# Substitutions in a nanobody against a Tat pathway signal protein

The target is a Tat pathway signal protein from Roseobacteraceae: MKRLLTTACLSVLLSTSWAAAQDITISLELNRASASSEGGCQVVFFGQNGLDQDFEEVTWRLAVFGADGVFRNLLALPLGSLSAGKRRVVQYNLPSACSELSEIIVNDVASCKLAGAPDATSDVCLSQLTVTTRTEIGFGL

Our starting nanobody, numbered sequentially along its chain, is: QLQLVESGGGLVQAGGSMRLSCAASRNVSNYIMGWHRQAPGKQRELVAKIFGGFSSYADSVKGRFTISRDNTKNTVYLQMNSLKVEDTAVYYCAAAERRYGRPYWGQGTQVTVSS

A model of the two together, with the target as the first chain:
Amino acid sequence: MKRLLTTACLSVLLSTSWAAAQDITISLELNRASASSEGGCQVVFFGQNGLDQDFEEVTWRLAVFGADGVFRNLLALPLGSLSAGKRRVVQYNLPSACSELSEIIVNDVASCKLAGAPDATSDVCLSQLTVTTRTEIGFGL
Amino acid sequence: QLQLVESGGGLVQAGGSMRLSCAASRNVSNYIMGWHRQAPGKQRELVAKIFGGFSSYADSVKGRFTISRDNTKNTVYLQMNSLKVEDTAVYYCAAAERRYGRPYWGQGTQVTVSS
């Protein structure tokens, strides 16, 4: 009398398949948040253009919230030119300690210009955007 | 929380067509939606995915399968044309939030392609 549970096999396949299938998104990851020497918080963002389109310029504005839920400041996140498949890291030192921060959100798109069409702002930098965090600080839309 | 229910599977002859549906229990316009399949003795593989105005396909189904969605019905479709015996599998609908995390899965629907 042996029962085989099928649920365990599904978990492994889900993780690998979904991570490998980012060719229809632009992704941002709050990759690290660690104390800075000046009492603030060093944050690292990892961005990737998973689309088959090249961008001449991509910049978001991020909104930073404190642990009390109160807005602290806006932060520009410039990835610059971002060809298909390009990955980029941006680092900031925030004045608040990491324990004083609760969440960062993507507030809006400051620039999203496709290569070859610099006069038009594309909406794909928000419409195709996914976010995640590896830190205790939330990162959302 | 989010529930996905597949329908439309069954038996079809090689060269035939079939349309799968995935009904979501709530609005999924902000989700990455996908179809996966698992043939007997094989690992589950991605078949197609759609998010916003973009979609992509496994090489084995390009030109034969089309993923689409109707946000007013919270439903995602997989149109399967020119079916081959190799397409025989259980087909699963999947949804992932724009905030990356574990996907939600449906229970699957069997597709059997006879020669």

Every structure and binding outcome here is computed, and none is measured.

Trial 1. We begin in the binder's CDR3 loop with alanine 96 to glutamine, and the computed result is far weaker binding. Ala96 only grazes the target's Trp18, and with glutamine the binder cannot be placed reliably. So faint a contact does not explain the loss. The starting design remains our template, the best design so far.

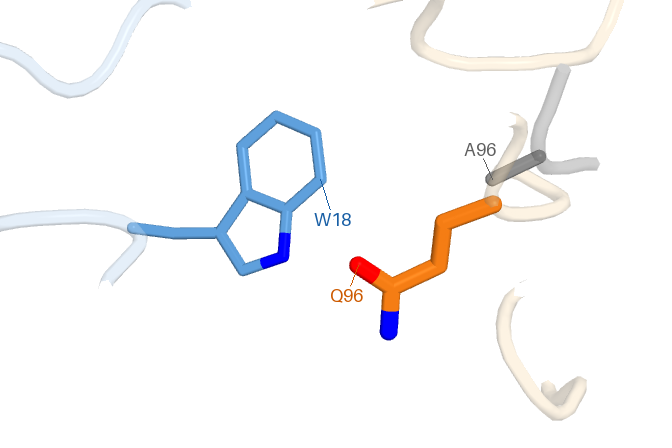
Alanine 96 to glutamine beside the target's Trp18, with the old side chain gray, the new one orange and the target blue. The close-ups each come from a single predicted structure, whose polar contacts are dashed; only those that persist from model to model count as bonds in the text.

Trial 2. Serine 56 to alanine, alanine 96 to glutamine and arginine 99 to serine together should, in silico, raise affinity. In CDR2, position 56 gives up a hydrogen bond to the target's Asp23. In CDR3, position 99 trades a salt bridge with the target's Glu103 for packing against its Leu141, while Gln96 makes no lasting contact. The binder shifts, and its Gly53 loses a backbone hydrogen bond to the target's Gln128. We cannot credit any one substitution, though Gln96 is evidently tolerated in this company. All three enter the template.

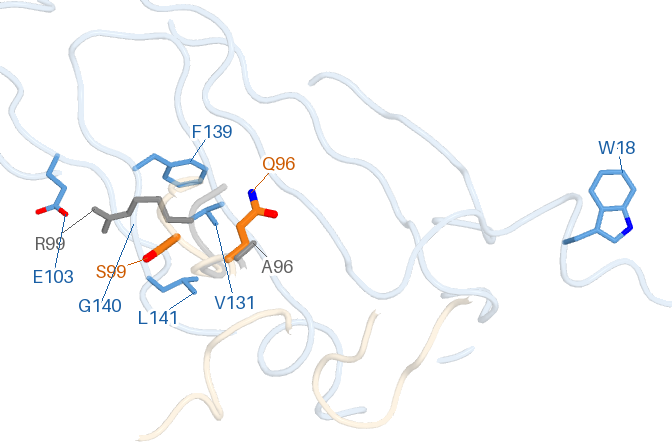
Arginine 99 to serine and alanine 96 to glutamine, with the target's Trp18, Glu103 and Leu141.

Trial 3. Change arginine 98 to serine, in CDR3, and we get a far weaker predicted binder. Arg98 hydrogen-bonds to the target's backbone at Leu126, Ser127 and Leu129, lies against Thr130 and Leu141, and pairs backbone to backbone with Val131. Serine is probably too short to span that site, and no dependable binding arrangement emerges.

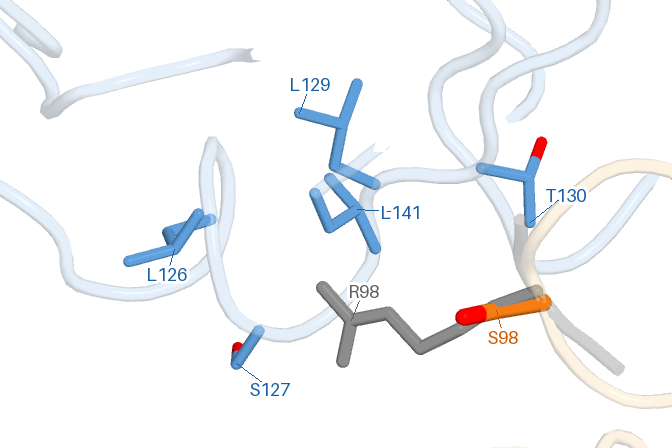
Arginine 98 to serine, overlaid on the template's pose, with the target's Leu126, Ser127 and Leu129.

Trial 4. For glycine 53 to lysine, phenylalanine 54 to leucine and serine 99 to threonine, the predicted change in binding is a decrease. Lys53 gains a salt bridge to the target's Asp123 and a backbone hydrogen bond to its Gln128, and Thr99 adds contact with its Val131. But where Phe54, in CDR2, covers the target's Ile24, Leu51, Gln53, Val124 and Gln128, leucine reaches only Ile24 and Gln128. Losing the broad ring may outweigh the gains, although that substitution is not tested alone.

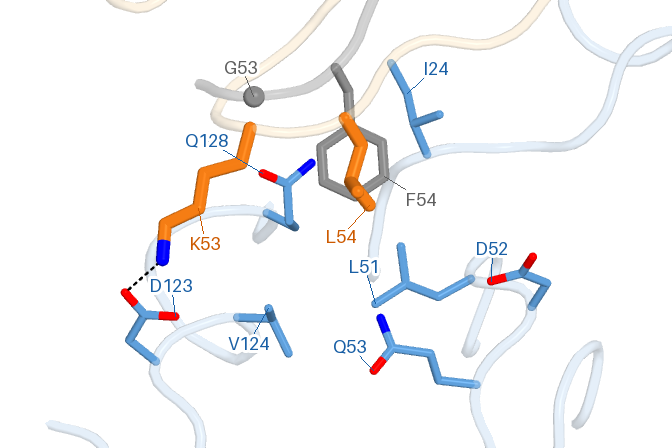
Phenylalanine 54 to leucine and glycine 53 to lysine, with the target's Ile24, Asp123, Val124 and Gln128.

Trial 5. Next is serine 99 to alanine, and the computed verdict is a large loss. Ser99 rests against the target's Leu141, whereas the alanine variant finds no convincing fit. The missing hydroxyl may matter, but this packing contact alone does not account for such a drop.

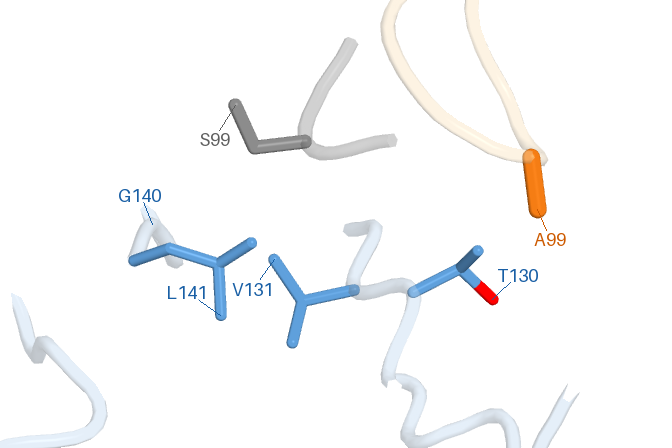
Serine 99 to alanine, overlaid on the template's pose, with the target's Val131, Gly140 and Leu141.

Trial 6. When we assess arginine 98 to alanine, the variant is predicted to bind much less strongly than the template, and its placement is uncertain. A methyl group cannot donate hydrogen bonds to the target's backbone around Leu126, which is a likely reason.

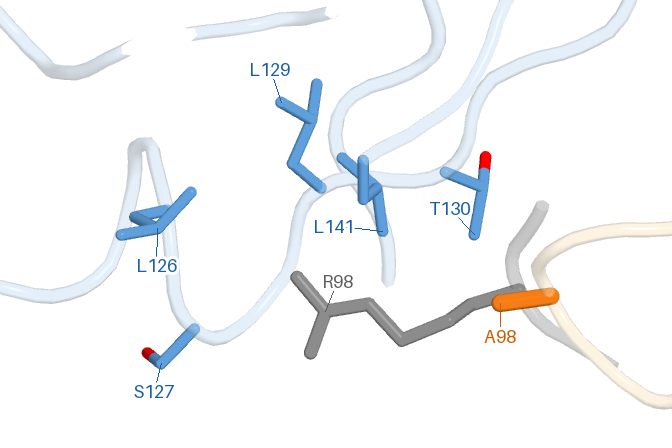
Arginine 98 to alanine, overlaid on the template's pose, with the target's Leu126, Leu129 and Leu141.

Trial 7. Arginine 98 to tyrosine is computed to give far weaker binding, with no trustworthy model of the complex. So bulk does not seem to be enough. A rigid ring with one hydroxyl presumably cannot reproduce the spread of hydrogen bonds from arginine's guanidinium group.

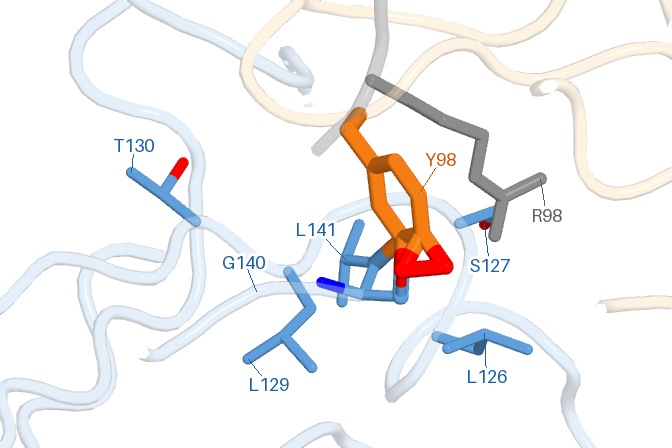
Arginine 98 to tyrosine, with the target's Leu126, Ser127, Leu129 and Leu141.

Trial 8. Glycine 53 to tyrosine, arginine 98 to histidine and tyrosine 100 to isoleucine should, in silico, lower affinity sharply. In the template, Gly53 and Tyr100 only brush the target's Gln128 and Val131, respectively, and the variant has no reliable contacts to compare. Losing Arg98 could be sufficient, given the single substitutions there, but the other two may contribute.

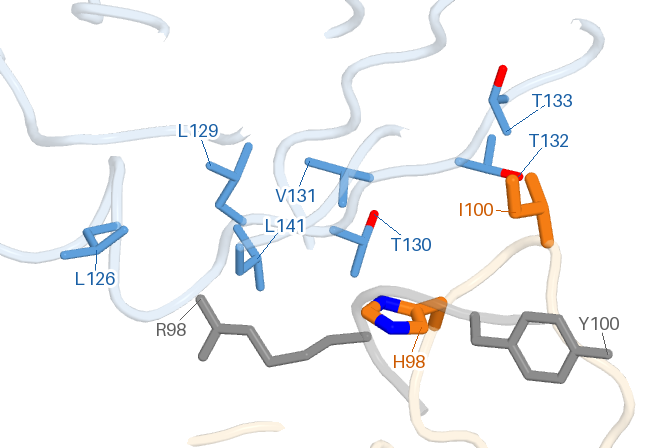
Arginine 98 to histidine and tyrosine 100 to isoleucine, overlaid on the template's pose, with the target's Leu129 through Thr133.

Trial 9. Change arginine 98 to lysine and the modelled binder ends up weaker, though less drastically than with the other replacements. Lysine keeps the positive charge, the packing against the target's Thr130 and Leu141, and the backbone pairing with its Val131. It loses the hydrogen bonds to the target's Leu126, Ser127 and Leu129, and a shifted pose with new packing against its Trp18 does not compensate. We can infer that arginine's hydrogen bonds matter beyond its charge.

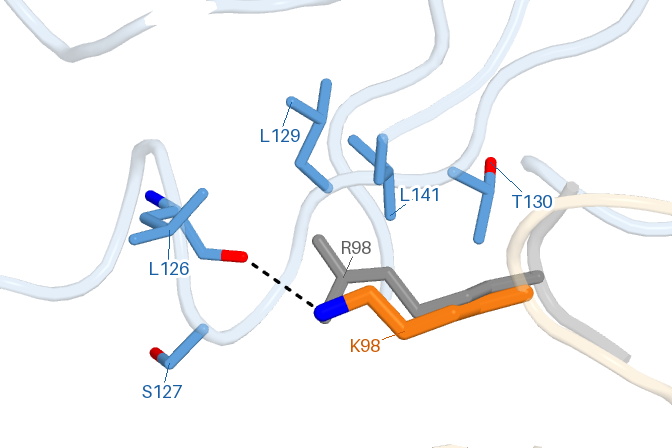
Arginine 98 to lysine, with the template overlaid on the new pose, beside the target's Leu126, Thr130 and Leu141.

Trial 10. For glycine 52 to asparagine, in CDR2, the predicted change in binding is an increase. Glycine hardly reaches the target's Gln128, while asparagine hydrogen-bonds to it and to the backbone of neighbouring Ser127. A short amide appears well suited to the polar groups on this helix. Elsewhere, the binder's Ser99 gains a hydrogen bond to the backbone of the target's Leu141, while the binder's Phe51 and Phe54 lose some packing. Asn52 joins the template.

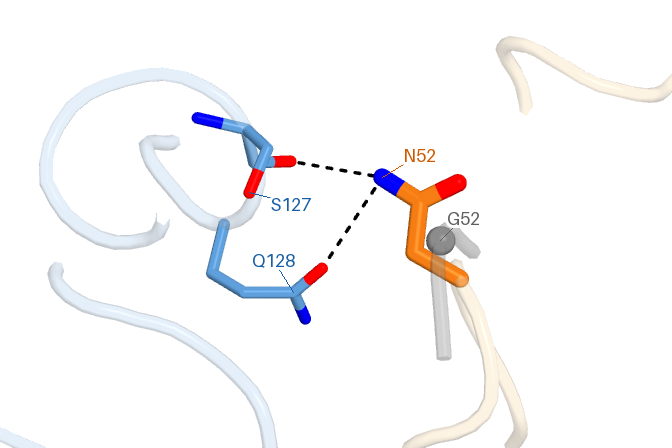
Glycine 52 to asparagine, with the target's Ser127 and Gln128.

Trial 11. We turn to CDR1 with isoleucine 32 to phenylalanine, and the computed verdict is a large loss. Ile32 sits just within reach of the target's Ile24, Thr25 and Thr130, and the variant settles into no clear pose. The larger ring may crowd the interface or disturb nearby binder loops, but the contacts leave that open.

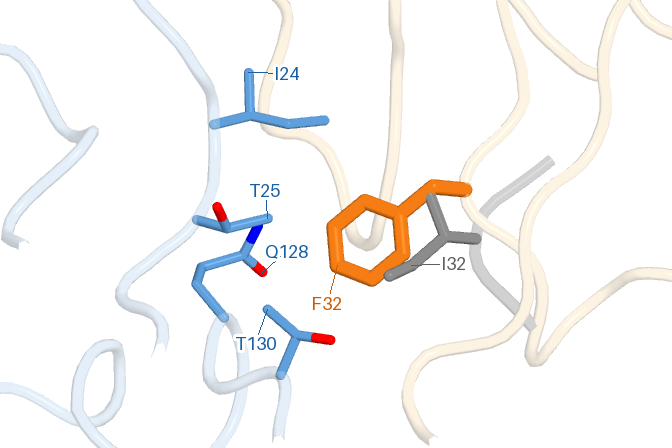
Isoleucine 32 to phenylalanine, with the target's Ile24, Thr25, Gln128 and Thr130.

Trial 12. With phenylalanine 51 to tyrosine, serine 55 to valine and arginine 98 to isoleucine, the variant is predicted to bind much less strongly than the template. Beforehand, Phe51 leans on the target's Gln128 and Ser55 skims its Ile24; afterwards, the binder cannot be positioned with confidence. Removing Arg98 is again the natural suspect, though we cannot separate it from the CDR2 substitutions.

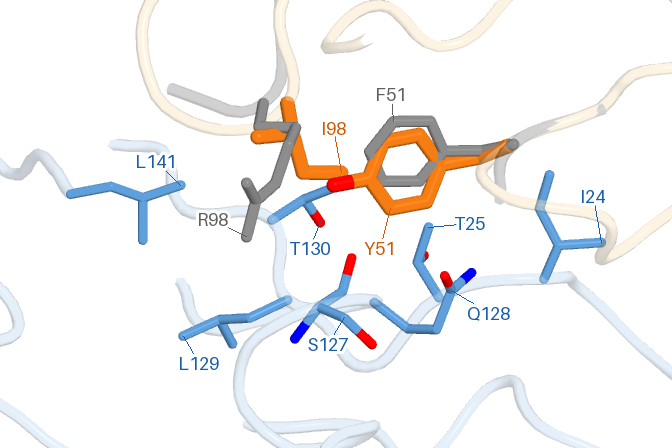
Arginine 98 to isoleucine and phenylalanine 51 to tyrosine, overlaid on the template's pose, with the target's Ile24, Gln128 and Leu141.

Trial 13. Tyrosine 100 to serine is computed to leave binding about unaltered. Tyr100 lies against the target's Thr132 and pairs with the backbone of its Val131, whereas serine barely meets Val131. The binder shifts, losing the hydrogen bond from Ser99 but regaining packing at Phe51 and Phe54. These effects may cancel, or the ring may contribute little. The template keeps tyrosine.

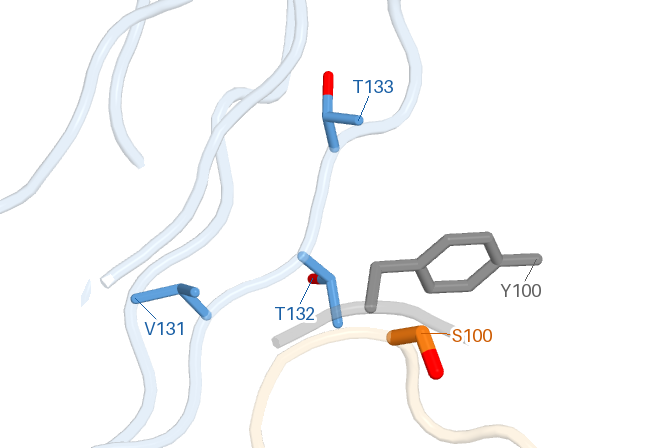
Tyrosine 100 to serine, with the target's Val131, Thr132 and Thr133.

Trial 14. For arginine 98 to asparagine, serine 99 to lysine and tyrosine 100 to alanine, the predicted change in binding is a large decrease. CDR3 loses its hydrogen bonds to the target's backbone at Leu126, Leu129, Val131 and Leu141, and Asn52 lets go of the target's Gln128. In the altered pose, Lys99 forms a salt bridge with the target's Asp23 and Phe51 packs more widely, but these apparently cannot replace the lost network.

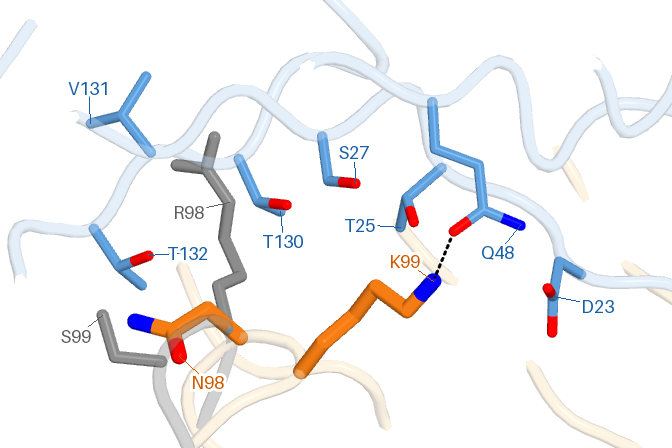
Arginine 98 to asparagine and serine 99 to lysine, with the template overlaid on the new pose, beside the target's Asp23, Val131 and Thr132.

Trial 15. Change phenylalanine 51 to leucine and we get a far stronger predicted binder. Leucine keeps the packing against the target's Gln128 and adds a backbone hydrogen bond to it, while the binder's Phe54 regains contact with the target's Gln53. Leucine's side chain cannot form hydrogen bonds, so the benefit is probably indirect: a smaller hydrophobic group may let CDR2 sit better against the helix. The template takes this substitution.

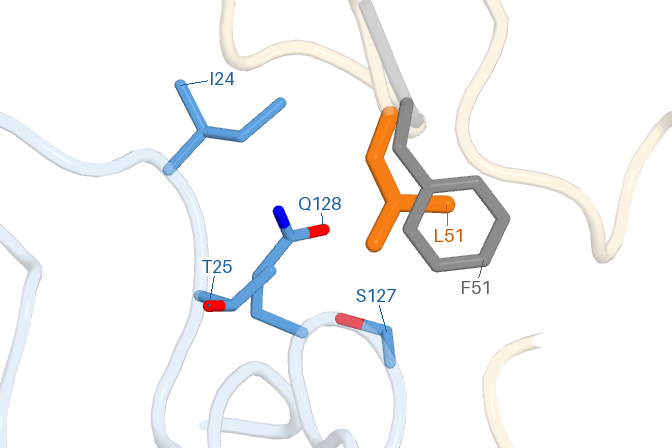
Phenylalanine 51 to leucine, with the target's Ile24, Thr25, Ser127 and Gln128.

Trial 16. When we assess tyrosine 100 to leucine, the variant is expected to bind about as strongly as the template. Tyrosine here touches the target's Thr133 and hydrogen-bonds to the backbone of its Phe139. Leucine instead lies against the target's Thr130 and Thr132, keeping the backbone pairing with Val131. As with serine, the ring seems dispensable, and the template stays as it is.

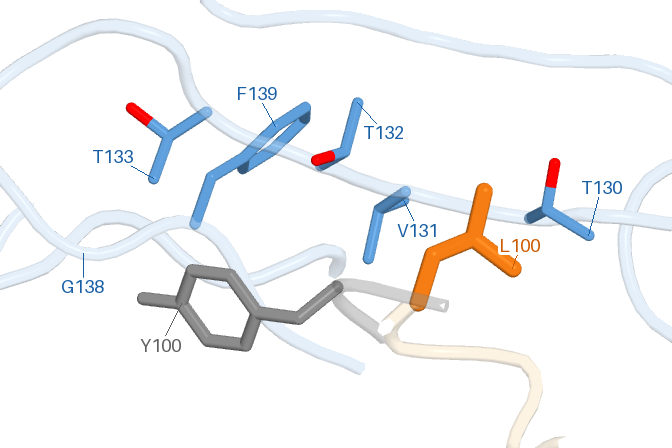
Tyrosine 100 to leucine, with the target's Thr130 through Thr133 and Phe139.

The best design comes from trial 15 and is predicted to bind far more strongly than the start, with a confidently modelled interface. It carries phenylalanine 51 to leucine, glycine 52 to asparagine, serine 56 to alanine, alanine 96 to glutamine and arginine 99 to serine.

Its sequence is: QLQLVESGGGLVQAGGSMRLSCAASRNVSNYIMGWHRQAPGKQRELVAKILNGFSAYADSVKGRFTISRDNTKNTVYLQMNSLKVEDTAVYYCAAQERSYGRPYWGQGTQVTVSS

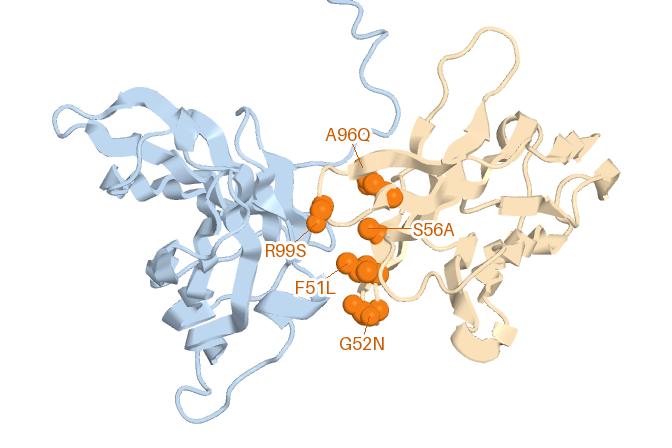
The whole final complex, with the target pale blue, the binder pale orange and the side chains that differ from the start as orange spheres.

So what does this target want? The predictions favor hydrogen bonds to its backbone where the helix around Ser127 runs into the strand around Val131. In the binder's CDR3, that means arginine at 98, which even lysine cannot match, alongside serine at 99 to meet the target's Leu141. Position 100 is more forgiving and accepts tyrosine, serine or leucine.

In CDR2, the predictions favor leucine at 51 and asparagine at 52, both engaging the target's Gln128, and probably a broad aromatic ring at 54 over its Ile24, Leu51 and Val124. The binder's Lys49 adds a salt bridge to the target's Asp23, although no trial tests its worth. The predictions argue against replacing Arg98, trimming Ser99 to alanine, enlarging Ile32 to phenylalanine, or putting Gln96 alone into the starting design, and against giving up established packing and hydrogen bonds for a new salt bridge.